Shaping a minibinder against an SCP domain

A lone tryptophan, set in a helix, is the bulkiest residue of the site explored here, a patch of helices, strands and loops on an SCP domain-containing protein from Trichostrongylidae.

Target sequence: MSSLATVAILTLLSTSGHASMCPDTNGMSDEVRQTFVNKHNTYRTLVAKGEAKNAKEIGGYAPKAARMLKVKYDCAIEENTMNFAKKCVFAHNSYSDRNNWGQNLYMTSILKQNKTVAAAESVDLWFDELQQNGVPYDNVMTMEVFNRGVGHYTQVVWQWSNKIGCAVEWCSDMTFVACEYDSAGNYMGMPIYEVGNPCTNNEDCKCTNCVCSRDEALCIAP

Starting minibinder, 63 residues: EIERLSPNTYLIRARNYSEFFRQLEELLRRLGVDPSSRIRLISSDDGDDDDDAARVIVTFEER

Predicted structure:
């Protein structure tokens, strides 16, 4: 009898699967990760193109973005986010516990919600604050703006938050979603993003080795 | 401190998350919300460092 043969079989099965975006399957599949990334970038594109409706009380659309950064998925951020989410406490932890990364939280009372659905709904609900609650056209974060109930939207489209890592956890009393953002958004006195016409060439991105994606109206950092 | 943002959406501001859940439970009771209702909570940082205050948007799905 050989436990080594059992270990070798399990190791081969682990290495024979498809490449994963991040180490292992901490309850996150590549489909779920890609859903978070695609939803963020779809909404960042929508805003950058001037196509995101503002609240009726303000009217019109959120202003166009001059050099909105495209979001990329980050596995170190995901690991931190999953360690937090597994505690199953709907409350922000301290900035020091998450390397000063920003954080958006979502929960639903639906237990064991499909994780791809949870990912999509969380980003949709976060973004929907723009149309529900509105952001003034000067596009500057202030406590007055934050207190309108738009802080999740502003984090989703915060220009400089270009790396994310997220977690979906089935807790005993909720399906719990968290995303963490590098850099953190929602700093008071800063613009949410730089207003202007989207990039047409790489130089318009005003960042080192950035590429303008004209179709997406996004700047891609290396 | 509870502010109604739309028919099914409330902003609750509380000094911490324990107080937030107490206020949420009271709100659900006052509104007669069925415990089986779909309830969604979202919360975001305000960019301030060690503020324990809870600022949570609560959305209910009407059945």
């Amino acid at each position: 009898m050989s436990s080594l043969a059992t270990v070798a079989i399990l190791t081969l099965l682990s290495t024979s699967g498809h490449a994963s975006m991040c180490p292992d399957t901490n309850g996150m599949s590549d489909e779920v990760r890609q859903t978070f990334v695609n939803k963020h970038n779809t909404y960042r594109t929508l805003v950058a193109k001037g196509e995101a409706k503002n609240a009726k009380e303000i009217g019109g659309y959120a202003p166009k973005a001059a050099r909105m950064l495209k979001v990329k998925y980050d596995c170190a951020i995901e690991e931190n986010t999953m360690n937090f989410a597994k505690k199953c406490v709907f409350a922000h932890n301290s900035y020091s516990d998450r390397n000063n990364w920003g954080q958006n939280l979502y929960m639903t009372s639906i237990l064991k919600q499909n994780k791809t659905v949870a990912a999509a709904e969380s980003v949709d609900l976060w973004f929907d604050e723009l149309q529900q609650n509105g952001v003034p056209y000067d596009n500057v974060m202030t406590m007055e703006v934050f207190n309108r109930g738009v802080g999740h939207y502003t984090q989703v489209v915060w220009q400089w938050s270009n790396k994310i890592g997220c977690a979906v956890e089935w807790c005993s009393d909720m399906t719990f979603v968290a995303c963490e953002y590098d850099s953190a958004g929602n700093y008071m006195g800063m613009p949410i993003y730089e207003v202007g016409n989207p990039c047409t060439n790489n130089e318009d991105c005003k960042c080192t080795n950035c590429v303008c994606s004209r179709d997406e109206a996004l700047c891609i950092a290396p | 401190e509870i502010e109604r943002l739309s028919p099914n959406t409330y902003l609750i501001r509380a000094r911490n998350y324990s107080e937030f859940f107490r206020q949420l439970e009271e709100l659900l009771r006052r509104l007669g919300v069925d415990p089986s209702s779909r309830i969604r909570l979202i919360s975001s940082d305000d960019g301030d460092d060690d503020d324990d205050a809870a600022r949570v948007i609560v959305t209910f799905e009407e059945r």

All structures and outcomes here come from computation, and none has been measured. Each step mutates the binder and compares the result with the reference, the best design so far. Mutations carry forward only when a new reference is declared.

Step 1. Problem: The starting binder cannot be placed reliably on the target, so its loop residues D45 and D46 have no defined partners. What does D45E+D46V do? Solution: The pair is predicted to improve binding and gives a new reference. E45 forms a salt bridge with target R98 and hydrogen bonds to Y95, Q103 and N186, while V46 rests against target M143, F146 and M188. A longer acid and a nonpolar neighbour plausibly suit these partners, though their contributions cannot be separated.

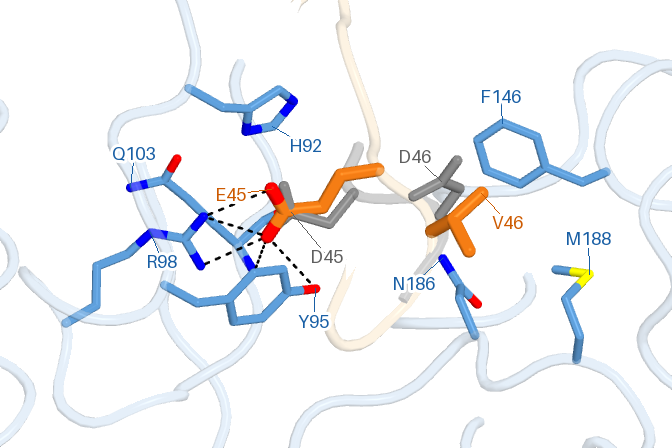
D45E+D46V, with old side chains gray, new ones orange and target residues, including Y95, R98 and F146, blue. Each close-up shows one of several predicted models, with close polar atoms joined by dashes; the discussion ignores those that don't recur across predictions.

Step 2. Problem: S44, on the binder's third strand, lies against target G151 and H152, and its backbone bonds to H92 and H152. How does S44Q fare? Solution: A weaker binder is expected. Q44 keeps those contacts and adds target F146 and G149, which leaves the decline unexplained.

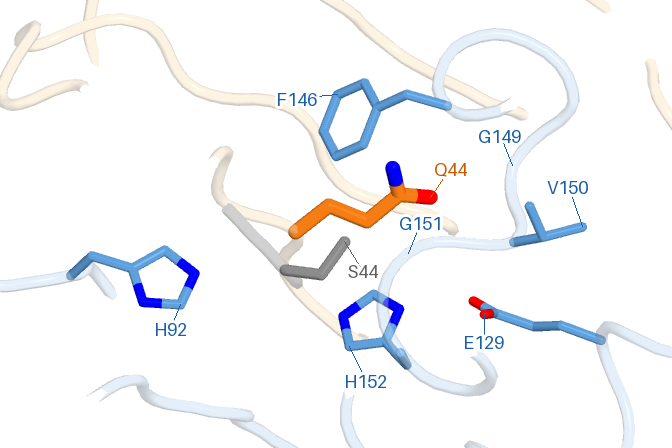
S44Q beside target H92, F146, G149 and H152.

Step 3. Problem: Binder I42 touches target Y106, L125, W126, E129 and H152, the last shared with S44. What about I42M+S44R? Solution: This is predicted to be severely damaging. No dependable pose remains, and this step alone cannot say which mutation is responsible.

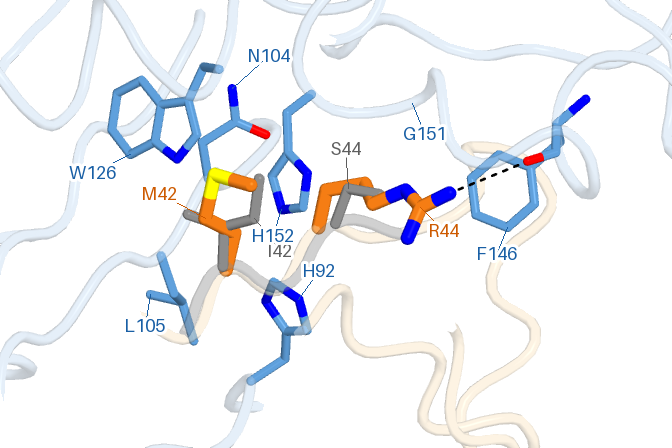
I42M+S44R near target H92, W126 and H152.

Step 4. Problem: With I42 still against target W126 and its neighbours, what does I42M do alone? Solution: It is predicted to improve binding greatly and joins the reference. M42 meets the same partners, and binder D50 gains contact with target Y95. Flexible, unbranched methionine may fit this surface more snugly. The result also points to S44R as the trouble in step 3.

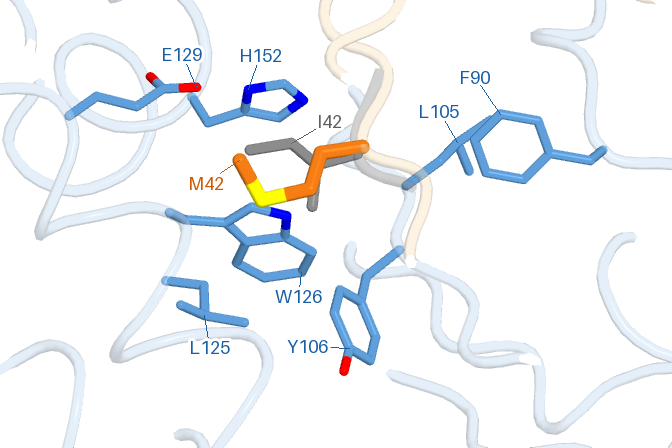
I42M among target Y106, L125, W126 and E129.

Step 5. Problem: Binder S43 nestles against target F90, H92 and L105, hydrogen bonding to H92, while D50 touches target S94 and Y95. What follows from S43L+D50M? Solution: The design is expected to be a much weaker binder. It no longer docks convincingly. Leucine may crowd the serine's niche, but losing the aspartate could matter too.

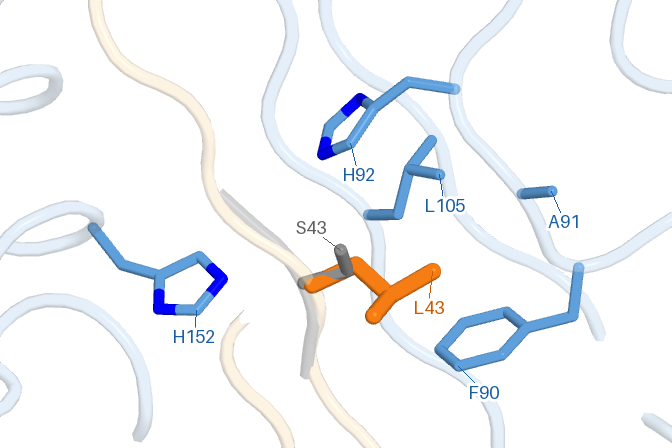
S43L with target F90, H92 and L105.

Step 6. Problem: G47, in the binder loop, shares a backbone hydrogen bond with target N186. How does G47N compare? Solution: It is predicted to impair binding sharply. N47 adds contacts with target Y95 and Y187, but binder D48 and D50 lose their hydrogen bonds to Y95. Glycine probably permits a loop shape that asparagine disturbs.

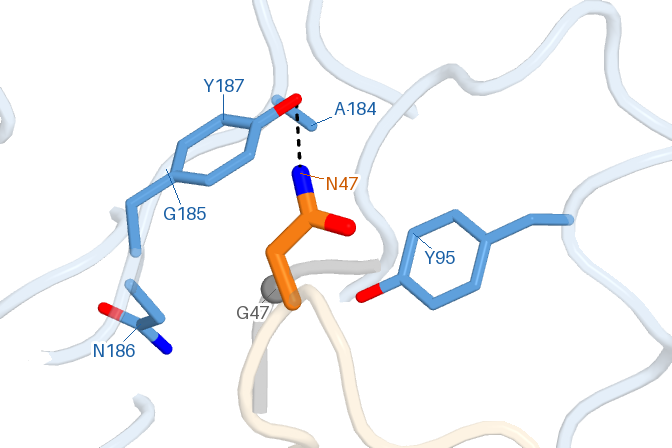
G47N near target Y95, N186 and Y187.

Step 7. Problem: Binder loop residue S37 only grazes target S109. Does S37L matter? Solution: The mutation is predicted to be damaging. L37 stays just as marginal and binder R40 gains contact with target E121, so the contacts offer no clear cause.

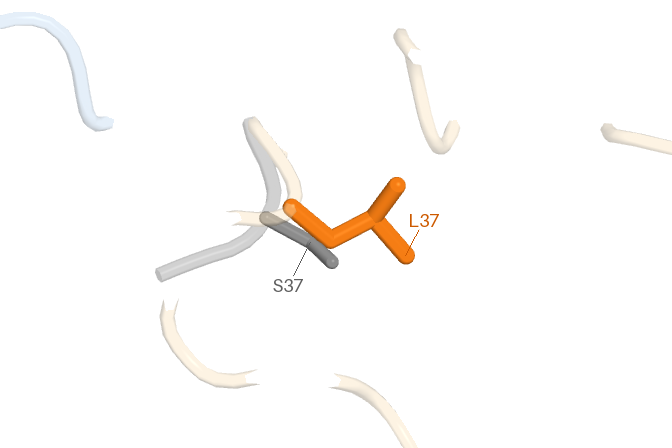
S37L, with no target residue close enough to draw.

Step 8. Problem: Y17, on the binder's helix, leans on target F90 and A91, and D48 contacts target Y95 and Y187. What does Y17R+D48N bring? Solution: A far weaker binder is expected. N48 keeps its partners, but R17 trades target F90 for V89. Binder F21 also leaves F90, and R38 loses its salt bridge to target E121. Lost aromatic packing is a plausible cause, although neither mutation is tested alone.

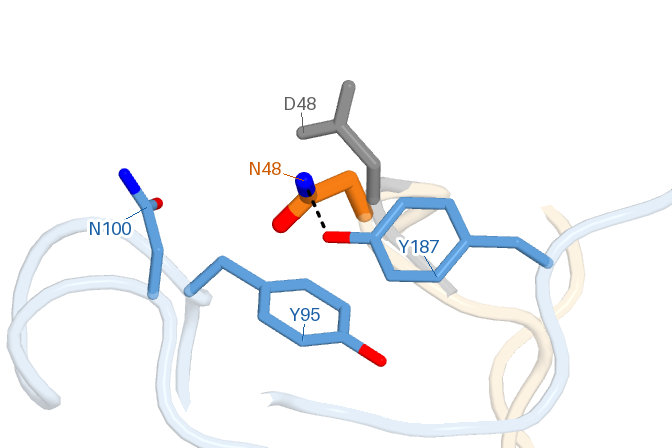
D48N beside target Y95, N100 and Y187.

Step 9. Problem: Binder M42 spans target Y106, L125, W126, E129 and H152. What happens with M42S? Solution: It is predicted to impair binding. S42 reaches only H152, and binder R40 loses its salt bridge to target E121. Serine seems too short to cover this largely hydrophobic patch.

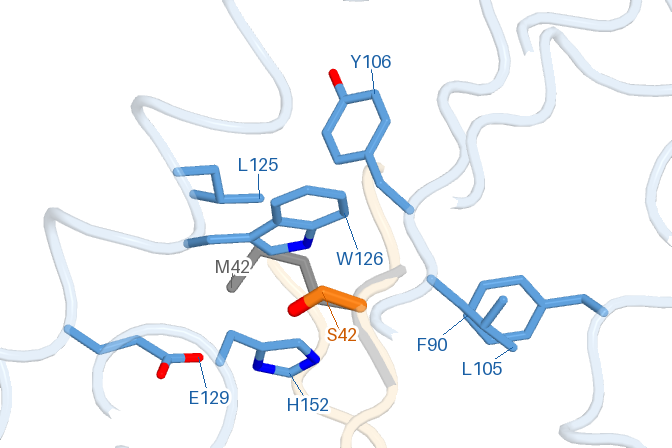
M42S with target Y106, W126 and H152.

Step 10. Problem: Binder S44 makes backbone bonds to target H92 and H152, whereas D49 merely brushes target Y95. How does S44P+D49S perform? Solution: The pair is predicted to be damaging. P44 gains target F146 but loses the bond to H152, binder M42 and S43 shed contacts, and S49 stays peripheral. Proline's rigid ring and missing amide hydrogen may unsettle the strand, though D49S could contribute.

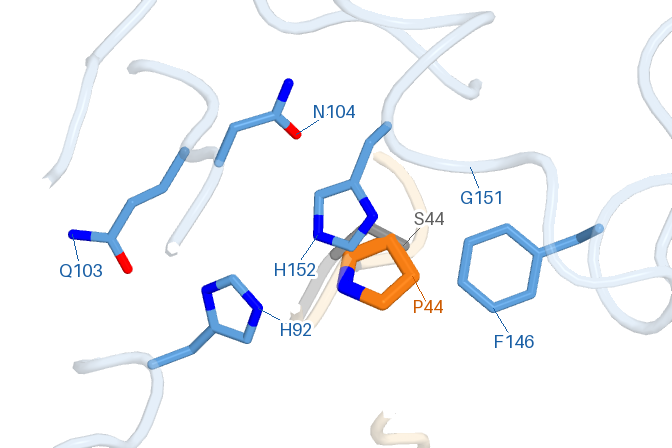
S44P near target H92, F146 and H152.

Step 11. Problem: Binder S44 still sits against target G151 and H152, but the reference now carries M42. What does S44Q do here? Solution: This time it is predicted to be advantageous, and it enters the reference. Q44 hydrogen bonds to the backbone of target F146 and G151, and binder E45 gains a bond to target H92. Only residue 42 differs from step 2, so methionine apparently lets the glutamine settle differently.

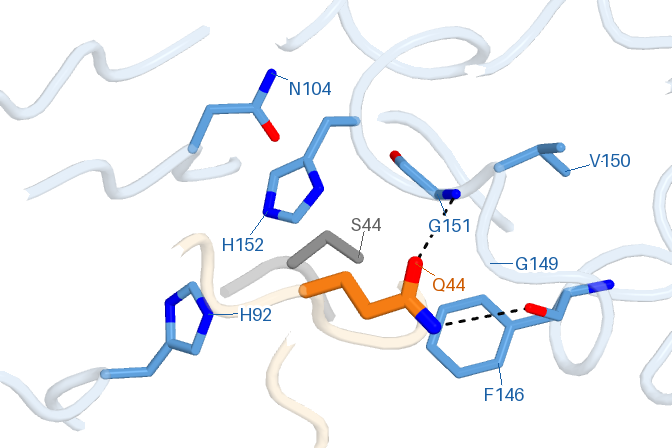
S44Q beside target H92, F146, G151 and H152.

Step 12. Problem: Binder L5 skims target N133, while D50 touches target S94 and bonds to the Y95 backbone. What comes of L5A+D50E? Solution: Together they are predicted to impair binding heavily. A5 remains marginal, E50 finds no stable partner, and binder Y17, R38 and R40 lose contacts despite gains elsewhere. The longer acid may shift the pose, but L5A cannot be excluded.

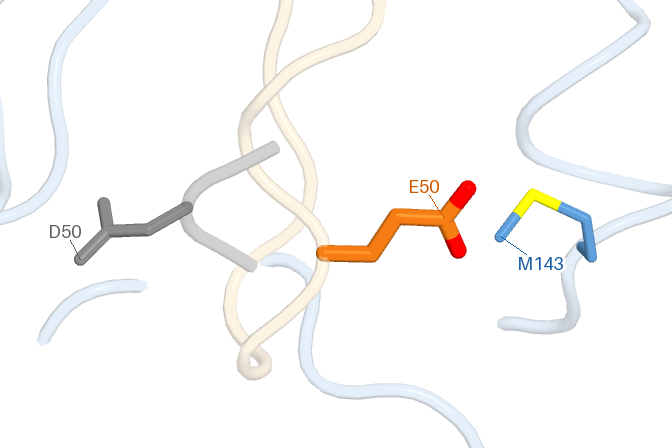
D50E near target M143, with the old binder laid onto the new pose.

Step 13. Problem: Binder R38 hydrogen bonds to target T108, touches I110 and forms a salt bridge with E121. What is the effect of R38N? Solution: It is predicted to be tolerated, with little change, and the reference stands. N38 keeps T108 and I110, suggesting that this salt bridge is dispensable.

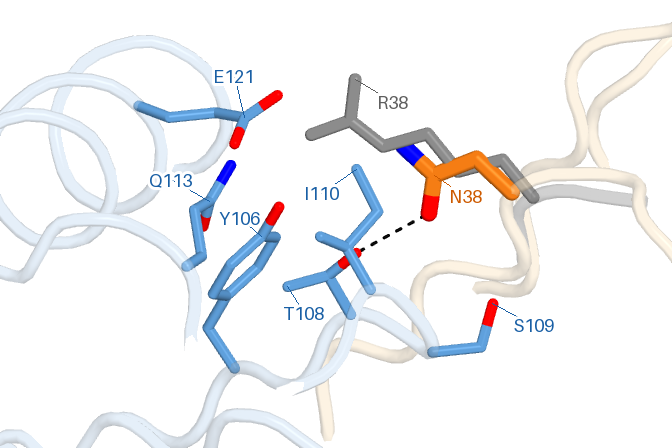
R38N with target T108, I110 and E121.

Step 14. Problem: The backbone of binder I39 pairs with target S109, and E45 engages target R98, H92, Y95 and Q103. How does I39Y+E45Q fare? Solution: A much weaker binder is expected. Y39 adds packing against target M107 and S109, but Q45 replaces the R98 salt bridge with a hydrogen bond and drops its bonds to H92, Y95 and Q103. The missing charge is a likely factor, though the bulky tyrosine may share the blame.

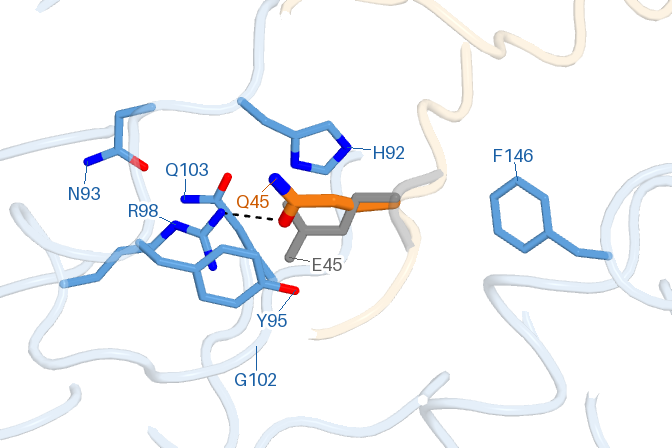
E45Q among target H92, Y95, R98 and Q103.

Step 15. Problem: Binder Q44 bonds to the backbone of target F146 and G151. What does the swap Q44L do? Solution: It is predicted to be highly damaging. L44 fills much the same space without those bonds or the backbone bond to target H152. Packing alone probably cannot replace them.

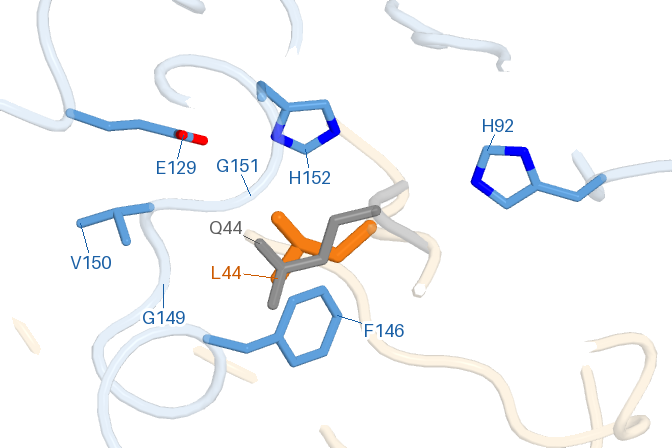
Q44L near target F146, G151 and H152.

Step 16. Problem: Binder R13 scarcely reaches target N147, and R55 rests on target F146. What about R13Q+R55S? Solution: The design is expected to be a stronger binder and becomes the reference. Q13 lightly touches F146 and N147, while S55 retains F146. Such similar contacts explain little, although shedding bulk or positive charge may help.

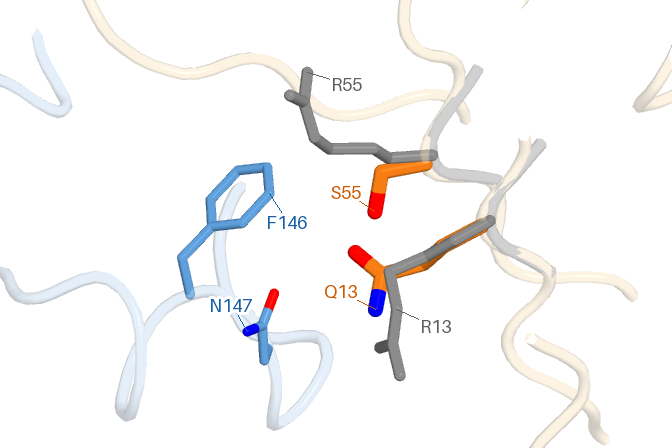
R13Q+R55S beside target F146 and N147.

Step 17. Problem: Binder R38 still meets target T108, I110 and E121. How does R38N behave in the updated reference? Solution: It is again predicted to be neutral and is not kept. New hydrogen bonds from N38 and the binder S37 backbone to target S109 may offset the lost salt bridge.

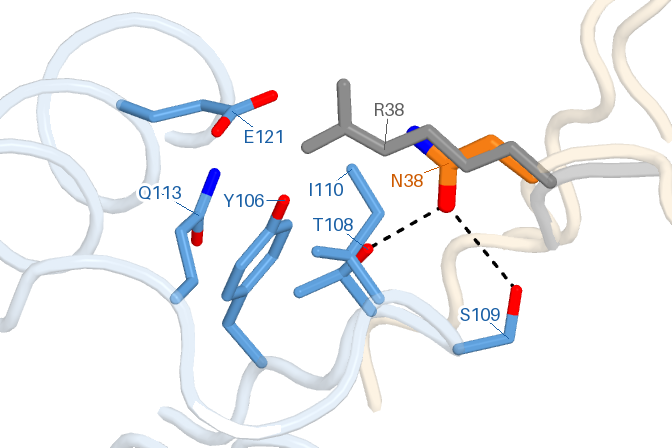
R38N near target T108, S109 and E121.

Step 18. Problem: L5, on the binder's first strand, makes only glancing contact with target N133 and R148. What does L5P change? Solution: It is predicted to impair binding. P5 sits more firmly against N133, so the cost may lie within the binder, since proline tends to disrupt strands.

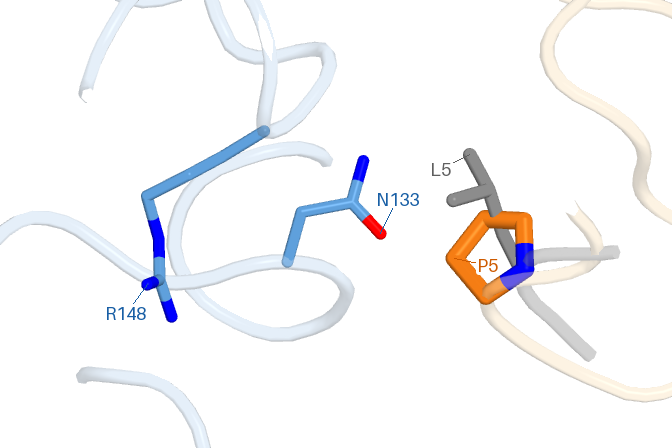
L5P with target N133 and R148.

The best design overall comes from step 16 and carries R13Q+I42M+S44Q+D45E+D46V+R55S. Its interface is modelled with confidence, and it is expected to be a far stronger binder than the start.

Final sequence: EIERLSPNTYLIQARNYSEFFRQLEELLRRLGVDPSSRIRLMSQEVGDDDDDAASVIVTFEER

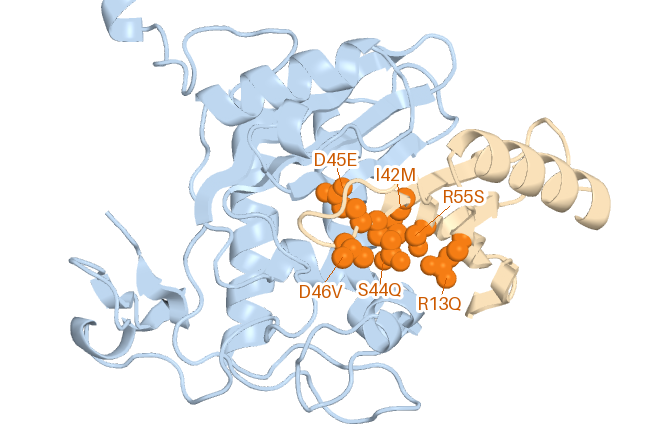
The final complex, with the target pale blue, the binder pale orange and side chains that differ from the start as orange spheres.

The predictions favor an interface carried by binder strand 38 to 44 and the following loop, with backbone pairing to target M107, S109 and N186. They prefer methionine at 42 against target W126, a small serine at 43 and, once M42 is present, glutamine at 44 to bond with the target backbone. In the loop, they favor glutamate at 45 facing target R98, nonpolar valine at 46, glycine at 47 and aspartate at 50 beside target Y95. Aromatic Y17 and F21 cover target F90, and smaller, neutral residues suit binder positions 13 and 55. Several of these preferences rest on paired mutations. The models advise against arginine, leucine or proline at 44, a short side chain at 42, proline at 5, leucine at 37, and changes that pull the loop away from target Y95.